User: What surface does this nanobody cover on its target, a DUF982 domain-containing protein from Phyllobacterium?

Target sequence: MRKYPFRSVTVATKEVGRYRTITSVEEAGEFLAHDWPAEKGRTHLKARIACLDVMEKAIGVSAAREAFIEAAKESDIYIQEER

Starting nanobody: QVQLQESGGGLVQPGGSLRLSCAASGSTSSIVAMGWYRQVPGKERELVATIYNDGDTTFADSARGRFTISRGNAKNTVYLQMNNLKPEDTAVYYCWSVDESNIDERTWGQGTQVTVSS

Predicted starting complex, target first:
Amino acid sequence: MRKYPFRSVTVATKEVGRYRTITSVEEAGEFLAHDWPAEKGRTHLKARIACLDVMEKAIGVSAAREAFIEAAKESDIYIQEER
Amino acid sequence: QVQLQESGGGLVQPGGSLRLSCAASGSTSSIVAMGWYRQVPGKERELVATIYNDGDTTFADSARGRFTISRGNAKNTVYLQMNNLKPEDTAVYYCWSVDESNIDERTWGQGTQVTVSS
């Protein structure tokens, strides 16, 4: 089980037609760092830092989830999210 | 590779002001964000403020409207101006930086004590 679970967010990957469902802050941080399929925009950095802040227990999980969604939307890889 | 040197902490009365400083030295050209955390005894650390390399800033709700974060001329120094200080602002304040080459690992200062009491 990955640390700091959250309601899922589905994004596009580097492979056309393949999607990835992200369910935790730890997984979001790894995806931002290693698997981001697009040009890294302004909000990509902010999402990376938000994930760090959760790992430091400085902010809540929902803040990192929202930052990840904003980064995904900015890079046009956002597909859907679990309510 | 980056060292952070903090100053400006101390004892202040409620309603007073302090300015914290954090000077970065070493390999500073790839720093993409700097900011401040604080830790109140018995509680988890709290993010206070962040300044990004593009000049954007963010603040915790408890700091918004009372605190300002800014950079010095060479962008190697950041300042946290704290106004209208309250007893709940009493904490150890830690400067931190994030380098582009390793965003997963912050550099931390040693911390500076801020005490707000009558």

Advisor: It covers a mostly helical patch. The target's Leu45 and Ile49 offer hydrophobic surface, flanked by basic Arg42, Lys46 and Arg48 and acidic Asp53 and Glu56, with a loop just beyond. Nanobody numbering is sequential along the chain, rather than an antibody scheme. Every structure and outcome here comes from computation, not from measurements of binding.

User: What does Y52R do? The binder's Tyr52, in CDR2, rests against the target's Lys46 and Ile49.

Advisor: Predicted affinity falls sharply, and no reliable pose emerges. Arginine probably brings unwelcome positive charge near the target's Lys46. The starting sequence remains the working design.

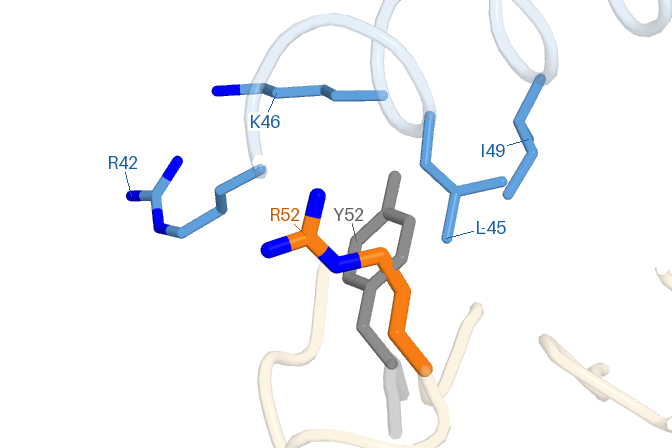
Y52R beside the target's Leu45, Lys46 and Ile49, with the old side chain gray, the new one orange and target residues blue. Only one of the repeated predictions is pictured each time, with dashes for its possible hydrogen bonds; the description keeps to bonds found in a majority of the models.

User: And N53L? This CDR2 asparagine only grazes the target's Leu45.

Advisor: Predicted binding is essentially unchanged, so the substitution is dropped. Leucine finds no consistent partner, suggesting a peripheral position.

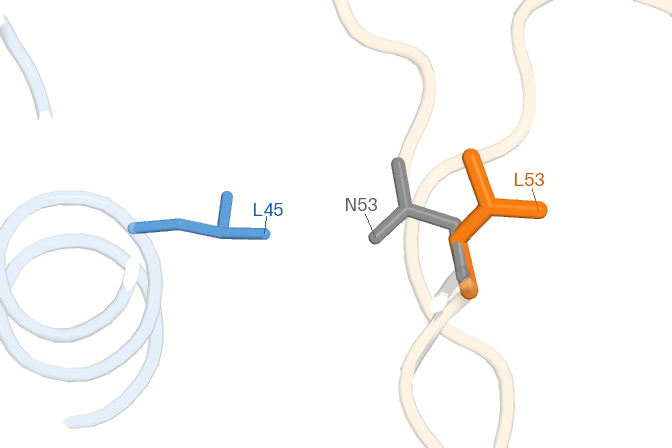
N53L near the target's Leu45.

User: What about D56E, I103L and D104N together? The binder's Asp56 forms salt bridges with the target's Arg42 and Lys46. In CDR3, Ile103 contacts the target's Leu45 and Arg48, and Asp104 pairs with that arginine.

Advisor: The set is predicted to be harmless but offers no gain, and is set aside. Glu56 preserves both salt bridges, Leu103 touches only Arg48, and Asn104 hydrogen-bonds to it. These conservative changes seem to preserve most of the chemistry.

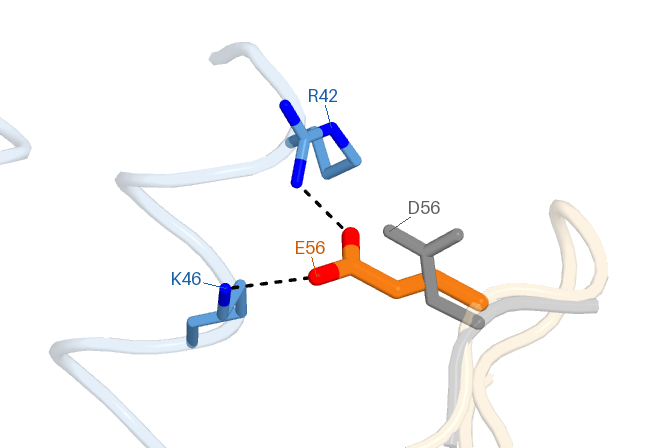
D56E with the target's Arg42 and Lys46.

User: Suppose D56E comes with Y52F and R106S? Besides the two CDR2 residues facing the target's Lys46, this changes CDR3's Arg106, which forms a salt bridge with the target's Asp53.

Advisor: This candidate is predicted to bind far more weakly, with no dependable placement. Losing the arginine's charge is a plausible cause, although the missing tyrosine hydroxyl could also matter.

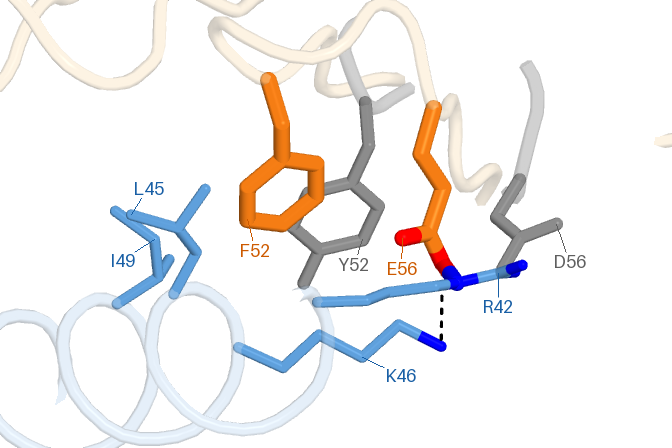
Y52F and D56E among the target's Arg42, Leu45, Lys46 and Ile49.

User: How does D54S fare? The binder's Asp54, in CDR2, brushes the target's Arg42.

Advisor: Predicted affinity rises, and this becomes the working design. Serine still only brushes Arg42, while the binder's framework Leu47 gains a backbone-to-backbone hydrogen bond with the target's Ala58. The local contacts don't explain the gain.

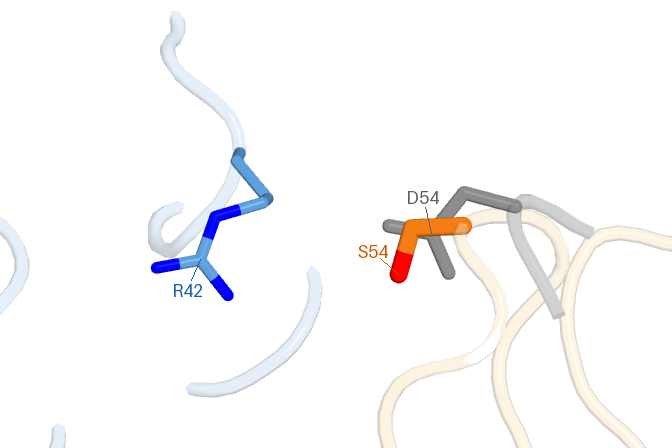
D54S beside the target's Arg42.

User: What happens with V32L, where the CDR1 valine sits against the target's Leu45?

Advisor: Predicted binding is weaker, so valine stays. Leucine still meets Leu45, while the binder's Leu47 picks up the target's Asp53 and loses its hydrogen bond to Ala58. The larger side chain may shift how this particular design sits.

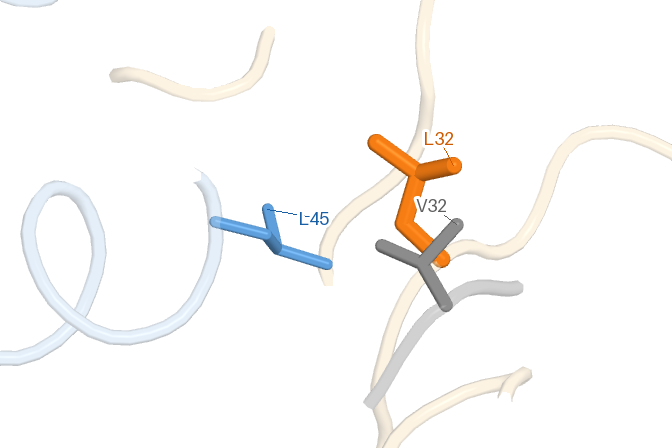
V32L against the target's Leu45.

User: And R106Q alone? The binder's arginine lies against the target's Leu52 and pairs with its Asp53.

Advisor: It is predicted to be very harmful, leaving the docking uncertain. Glutamine is long and polar but neutral, which suggests that the salt bridge is an important anchor.

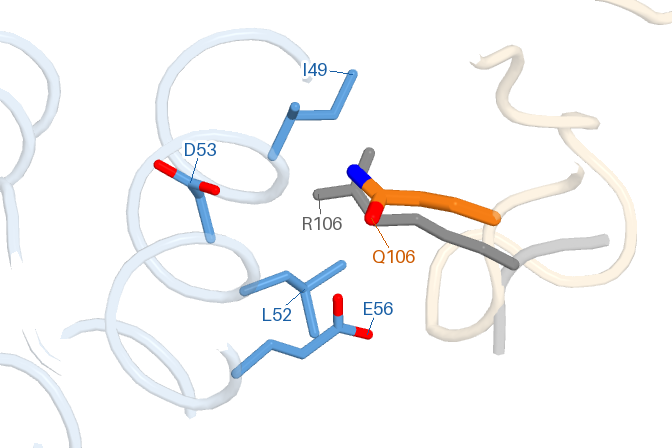
R106Q near the target's Ile49, Leu52, Asp53 and Glu56.

User: What about Y52L, D56E, D99E and I103S? The binder's Tyr52 now covers the target's Leu45, Lys46 and Ile49, and Asp56 bridges Arg42 and Lys46. In CDR3, Asp99 has no stable partner and Ile103 leans on the target's Arg48.

Advisor: The combination is predicted to bind more tightly, and all four enter the working design. The binder's Leu52 contacts Leu45 and Lys46, Glu56 keeps both salt bridges, Glu99 hydrogen-bonds to Arg48 through backbone, and Ser103 makes only glancing contacts.

Elsewhere, the binder's Trp108 reaches the target's Glu56, its Leu47 leaves the target's Ala58 and Ile59, and its Asp104 loses the Arg48 salt bridge. The interface seems to resettle, and no single substitution can take the credit.

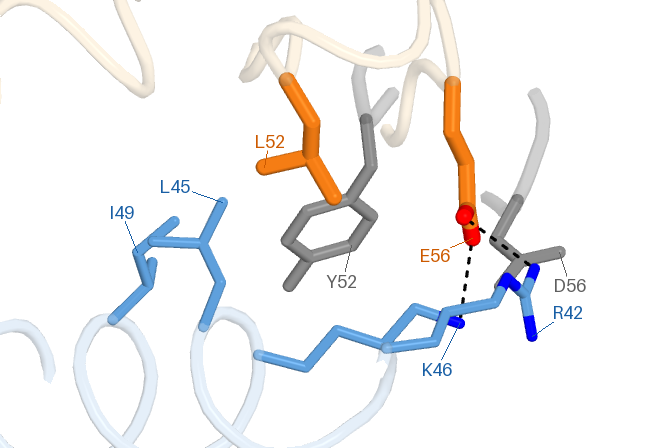
Y52L and D56E with the target's Arg42, Leu45, Lys46 and Ile49.

User: How about E56D, E100L, S103I and R106K? The binder's Glu56 and Arg106 hold the salt bridges just described. Its Glu100 skims the target's Lys40 and Arg48, and Ser103 skims Ala33, His34 and Arg48.

Advisor: Predicted affinity falls steeply, and none is kept. Lys106 retains the target's Leu52 and Asp53, Ile103 meets Arg48, and Leu100 has no lasting contact. Asp56 pairs only with Arg42, and the binder's Leu52 also loses Lys46. Letting go of that lysine may contribute, though the four effects cannot be separated.

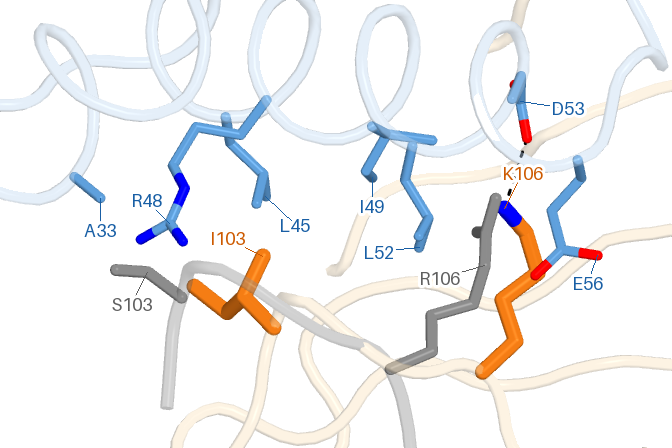
R106K and S103I near the target's Ala33, Arg48, Leu52 and Asp53.

User: What of E99Y, E100I and S103N, all in CDR3? Glu99 has the backbone hydrogen bond to the target's Arg48, which the other two touch lightly.

Advisor: Predicted binding is much weaker. Tyr99 has no regular partner, Ile100 settles on the target's Leu45 and Arg48, and Asn103 grazes His34. The binder's Asp104 regains its salt bridge, but its Leu52 slips off the target's Lys46 and its Arg106 off the target's Leu52. Removing two acids near a basic surface may outweigh the new contacts.

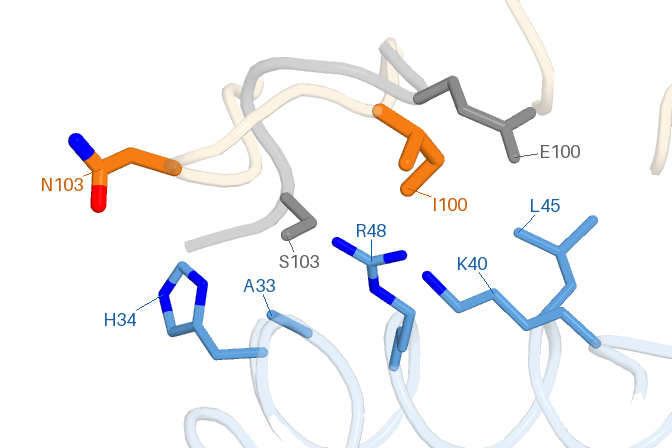
E100I and S103N near the target's His34, Lys40, Leu45 and Arg48.

User: And V32L, E56Q, E100Q and R106E? These binder residues respectively touch the target's Leu45, bridge Arg42 and Lys46, skim Lys40 and Arg48, and pair with Asp53.

Advisor: The set is predicted to be severely harmful, and no trustworthy complex forms. A glutamate facing the target's Asp53 would likely repel it, while Gln56 cannot make salt bridges.

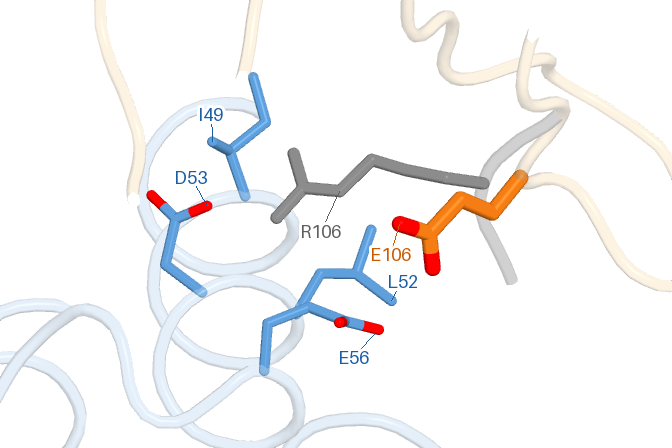
R106E, laid onto the earlier design's pose, near the target's Leu52, Asp53 and Glu56.

User: What does V32L do by itself in the current working design? The valine still contacts the target's Leu45.

Advisor: This time predicted affinity holds about level, and valine is retained. Leucine keeps the contact, and the binder's Arg106 adds a hydrogen bond to the backbone of the target's Leu52. The earlier penalty apparently depends on the surrounding sequence.

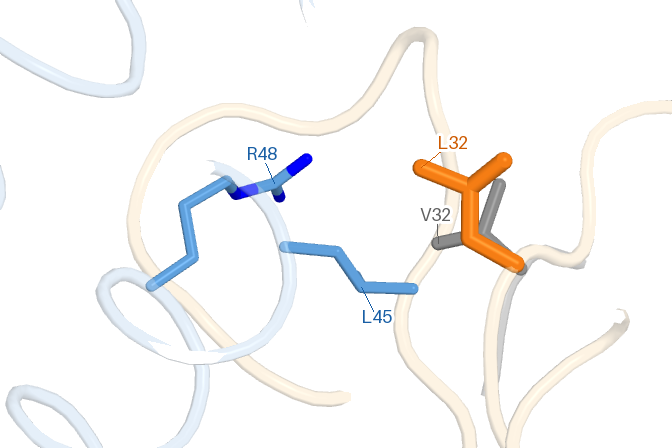
V32L with the target's Leu45 and Arg48.

User: And V32S, at that same contact with the target's Leu45?

Advisor: Predicted binding again changes little, so the working design stands. Even small, polar serine touches Leu45, suggesting that this position is permissive here.

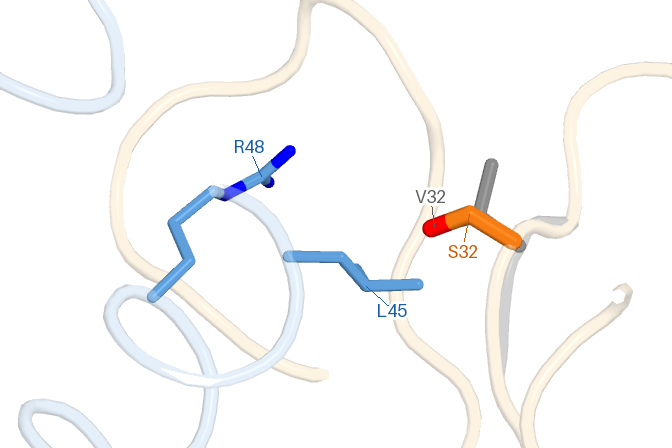
V32S with the target's Leu45 and Arg48.

User: What if V32L joins V98L and S103L? Val32 meets the target's Leu45. In CDR3, Val98 just reaches the target's Arg48 and Leu52, and Ser103 skims Ala33, His34 and Arg48.

Advisor: Predicted affinity rises greatly, and the working design takes all three. The binder's Leu32 stays on Leu45, Leu98 packs against the target's Leu52, and Leu103 against Ala33. Backbone hydrogen bonds to Arg48 now involve binder residues 103 and 104 instead of 99, and the binder's Glu56 adds packing against Lys46.

The CDR3 leucines plausibly turn glancing contacts into buried hydrophobic surface. V32L alone is neutral, which points toward them, but neither is isolated.

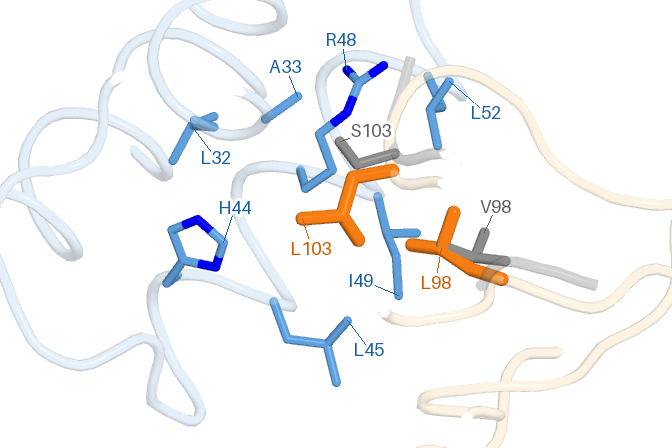
S103L and V98L among the target's Ala33, Leu45, Arg48 and Leu52.

User: What about R106T, replacing the binder arginine that meets the target's Leu52 and Asp53?

Advisor: The candidate is predicted to bind much more weakly, and its orientation cannot be pinned down. Threonine lacks both reach and charge, and the new leucines apparently cannot compensate.

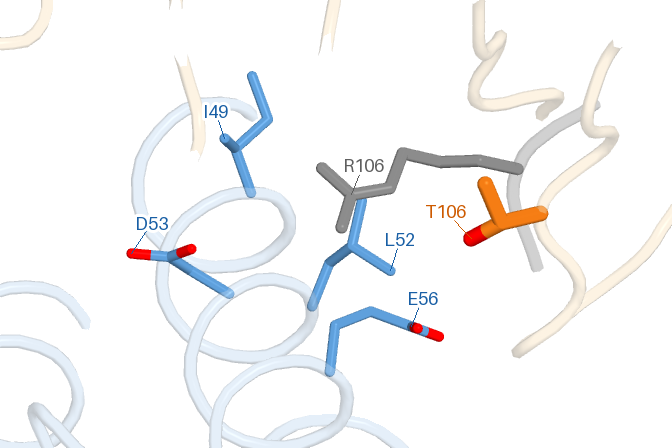
R106T near the target's Ile49, Leu52, Asp53 and Glu56.

User: How do T50L, L98T, L103V and D104E fare? CDR2's Thr50 brushes the target's Ile49, and Leu98 and Leu103 sit on the target's Leu52 and Ala33. Asp104 contacts and hydrogen-bonds to the target's His34, and both 103 and 104 have backbone bonds to Arg48.

Advisor: Predicted binding is far weaker, with no convincing pose. Shortening both leucines may undo their packing, though a bulkier residue 50 or a longer acid at 104 could also be responsible.

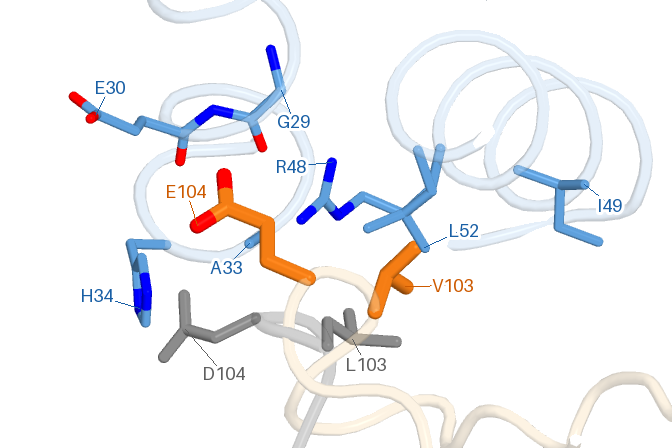
D104E and L103V, laid onto the earlier design's pose, near the target's Ala33, His34 and Arg48.

User: And E56L, L103Y and R106N? The binder's Glu56 pairs with the target's Arg42 and Lys46, Leu103 engages Ala33 and Arg48, and Arg106 meets Leu52 and Asp53.

Advisor: Predicted affinity falls a long way, and the binding arrangement is unresolved. Both charged anchors disappear at once, a likely explanation that leaves the tyrosine's effect unknown.

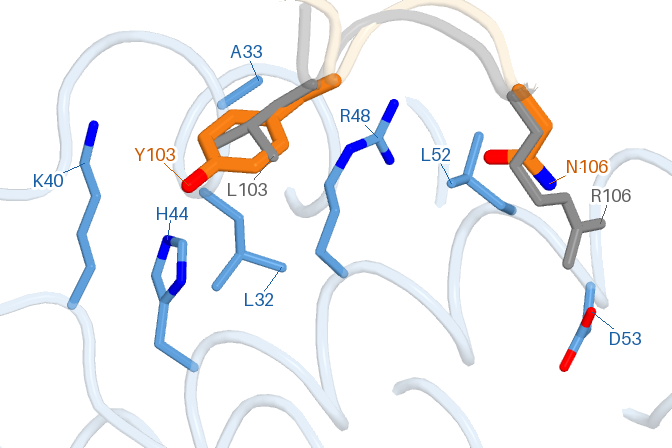
L103Y and R106N, laid onto the earlier design's pose, near the target's Ala33, Arg48, Leu52 and Asp53.

User: Which design comes out best, and what does this target want from a binder?

Advisor: The best carries V32L, Y52L, D54S, D56E, V98L, D99E and I103L relative to the start. Its predicted binding is far stronger, with a confidently modelled interface.

Final nanobody: QVQLQESGGGLVQPGGSLRLSCAASGSTSSILAMGWYRQVPGKERELVATILNSGETTFADSARGRFTISRGNAKNTVYLQMNNLKPEDTAVYYCWSLEESNLDERTWGQGTQVTVSS

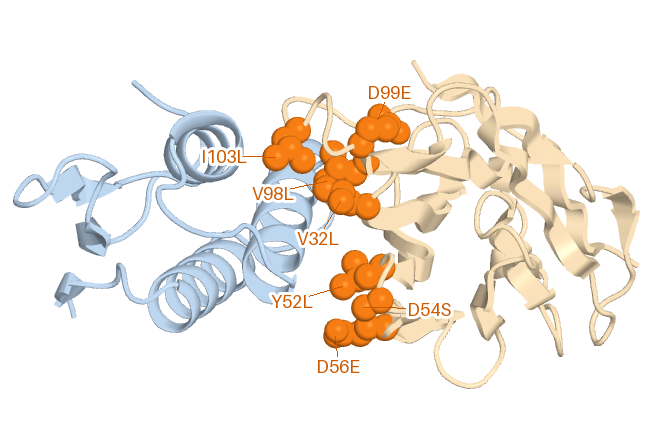
The whole final complex, with the target pale blue, the binder pale orange and side chains that differ from the start as orange spheres.

The predictions favor hydrophobic packing held between charged anchors. The clearest anchor is the binder's Arg106, facing the target's Asp53 and Leu52. Every candidate replacing it fares far worse, including two single substitutions. An acid at binder position 56 suits the target's Arg42 and Lys46, with glutamate in the best design.

For packing, the predictions favor binder leucines at 52, 98 and 103, against the target's Leu45 and Lys46, Leu52, and Ala33 respectively, although each is supported only in combination. The binder's Trp96 covers the target's Ile49, Asp104 engages His34 and Arg48, and framework Tyr37 hydrogen-bonds to Asp53. Serine is preferred to aspartate at binder position 54, while 32 is fairly tolerant, depending on context.

The changes to avoid, on these predictions, are arginine at binder position 52, loss of the positive charge at 106 and, less certainly, removing the acid at 56 or shortening the CDR3 leucines.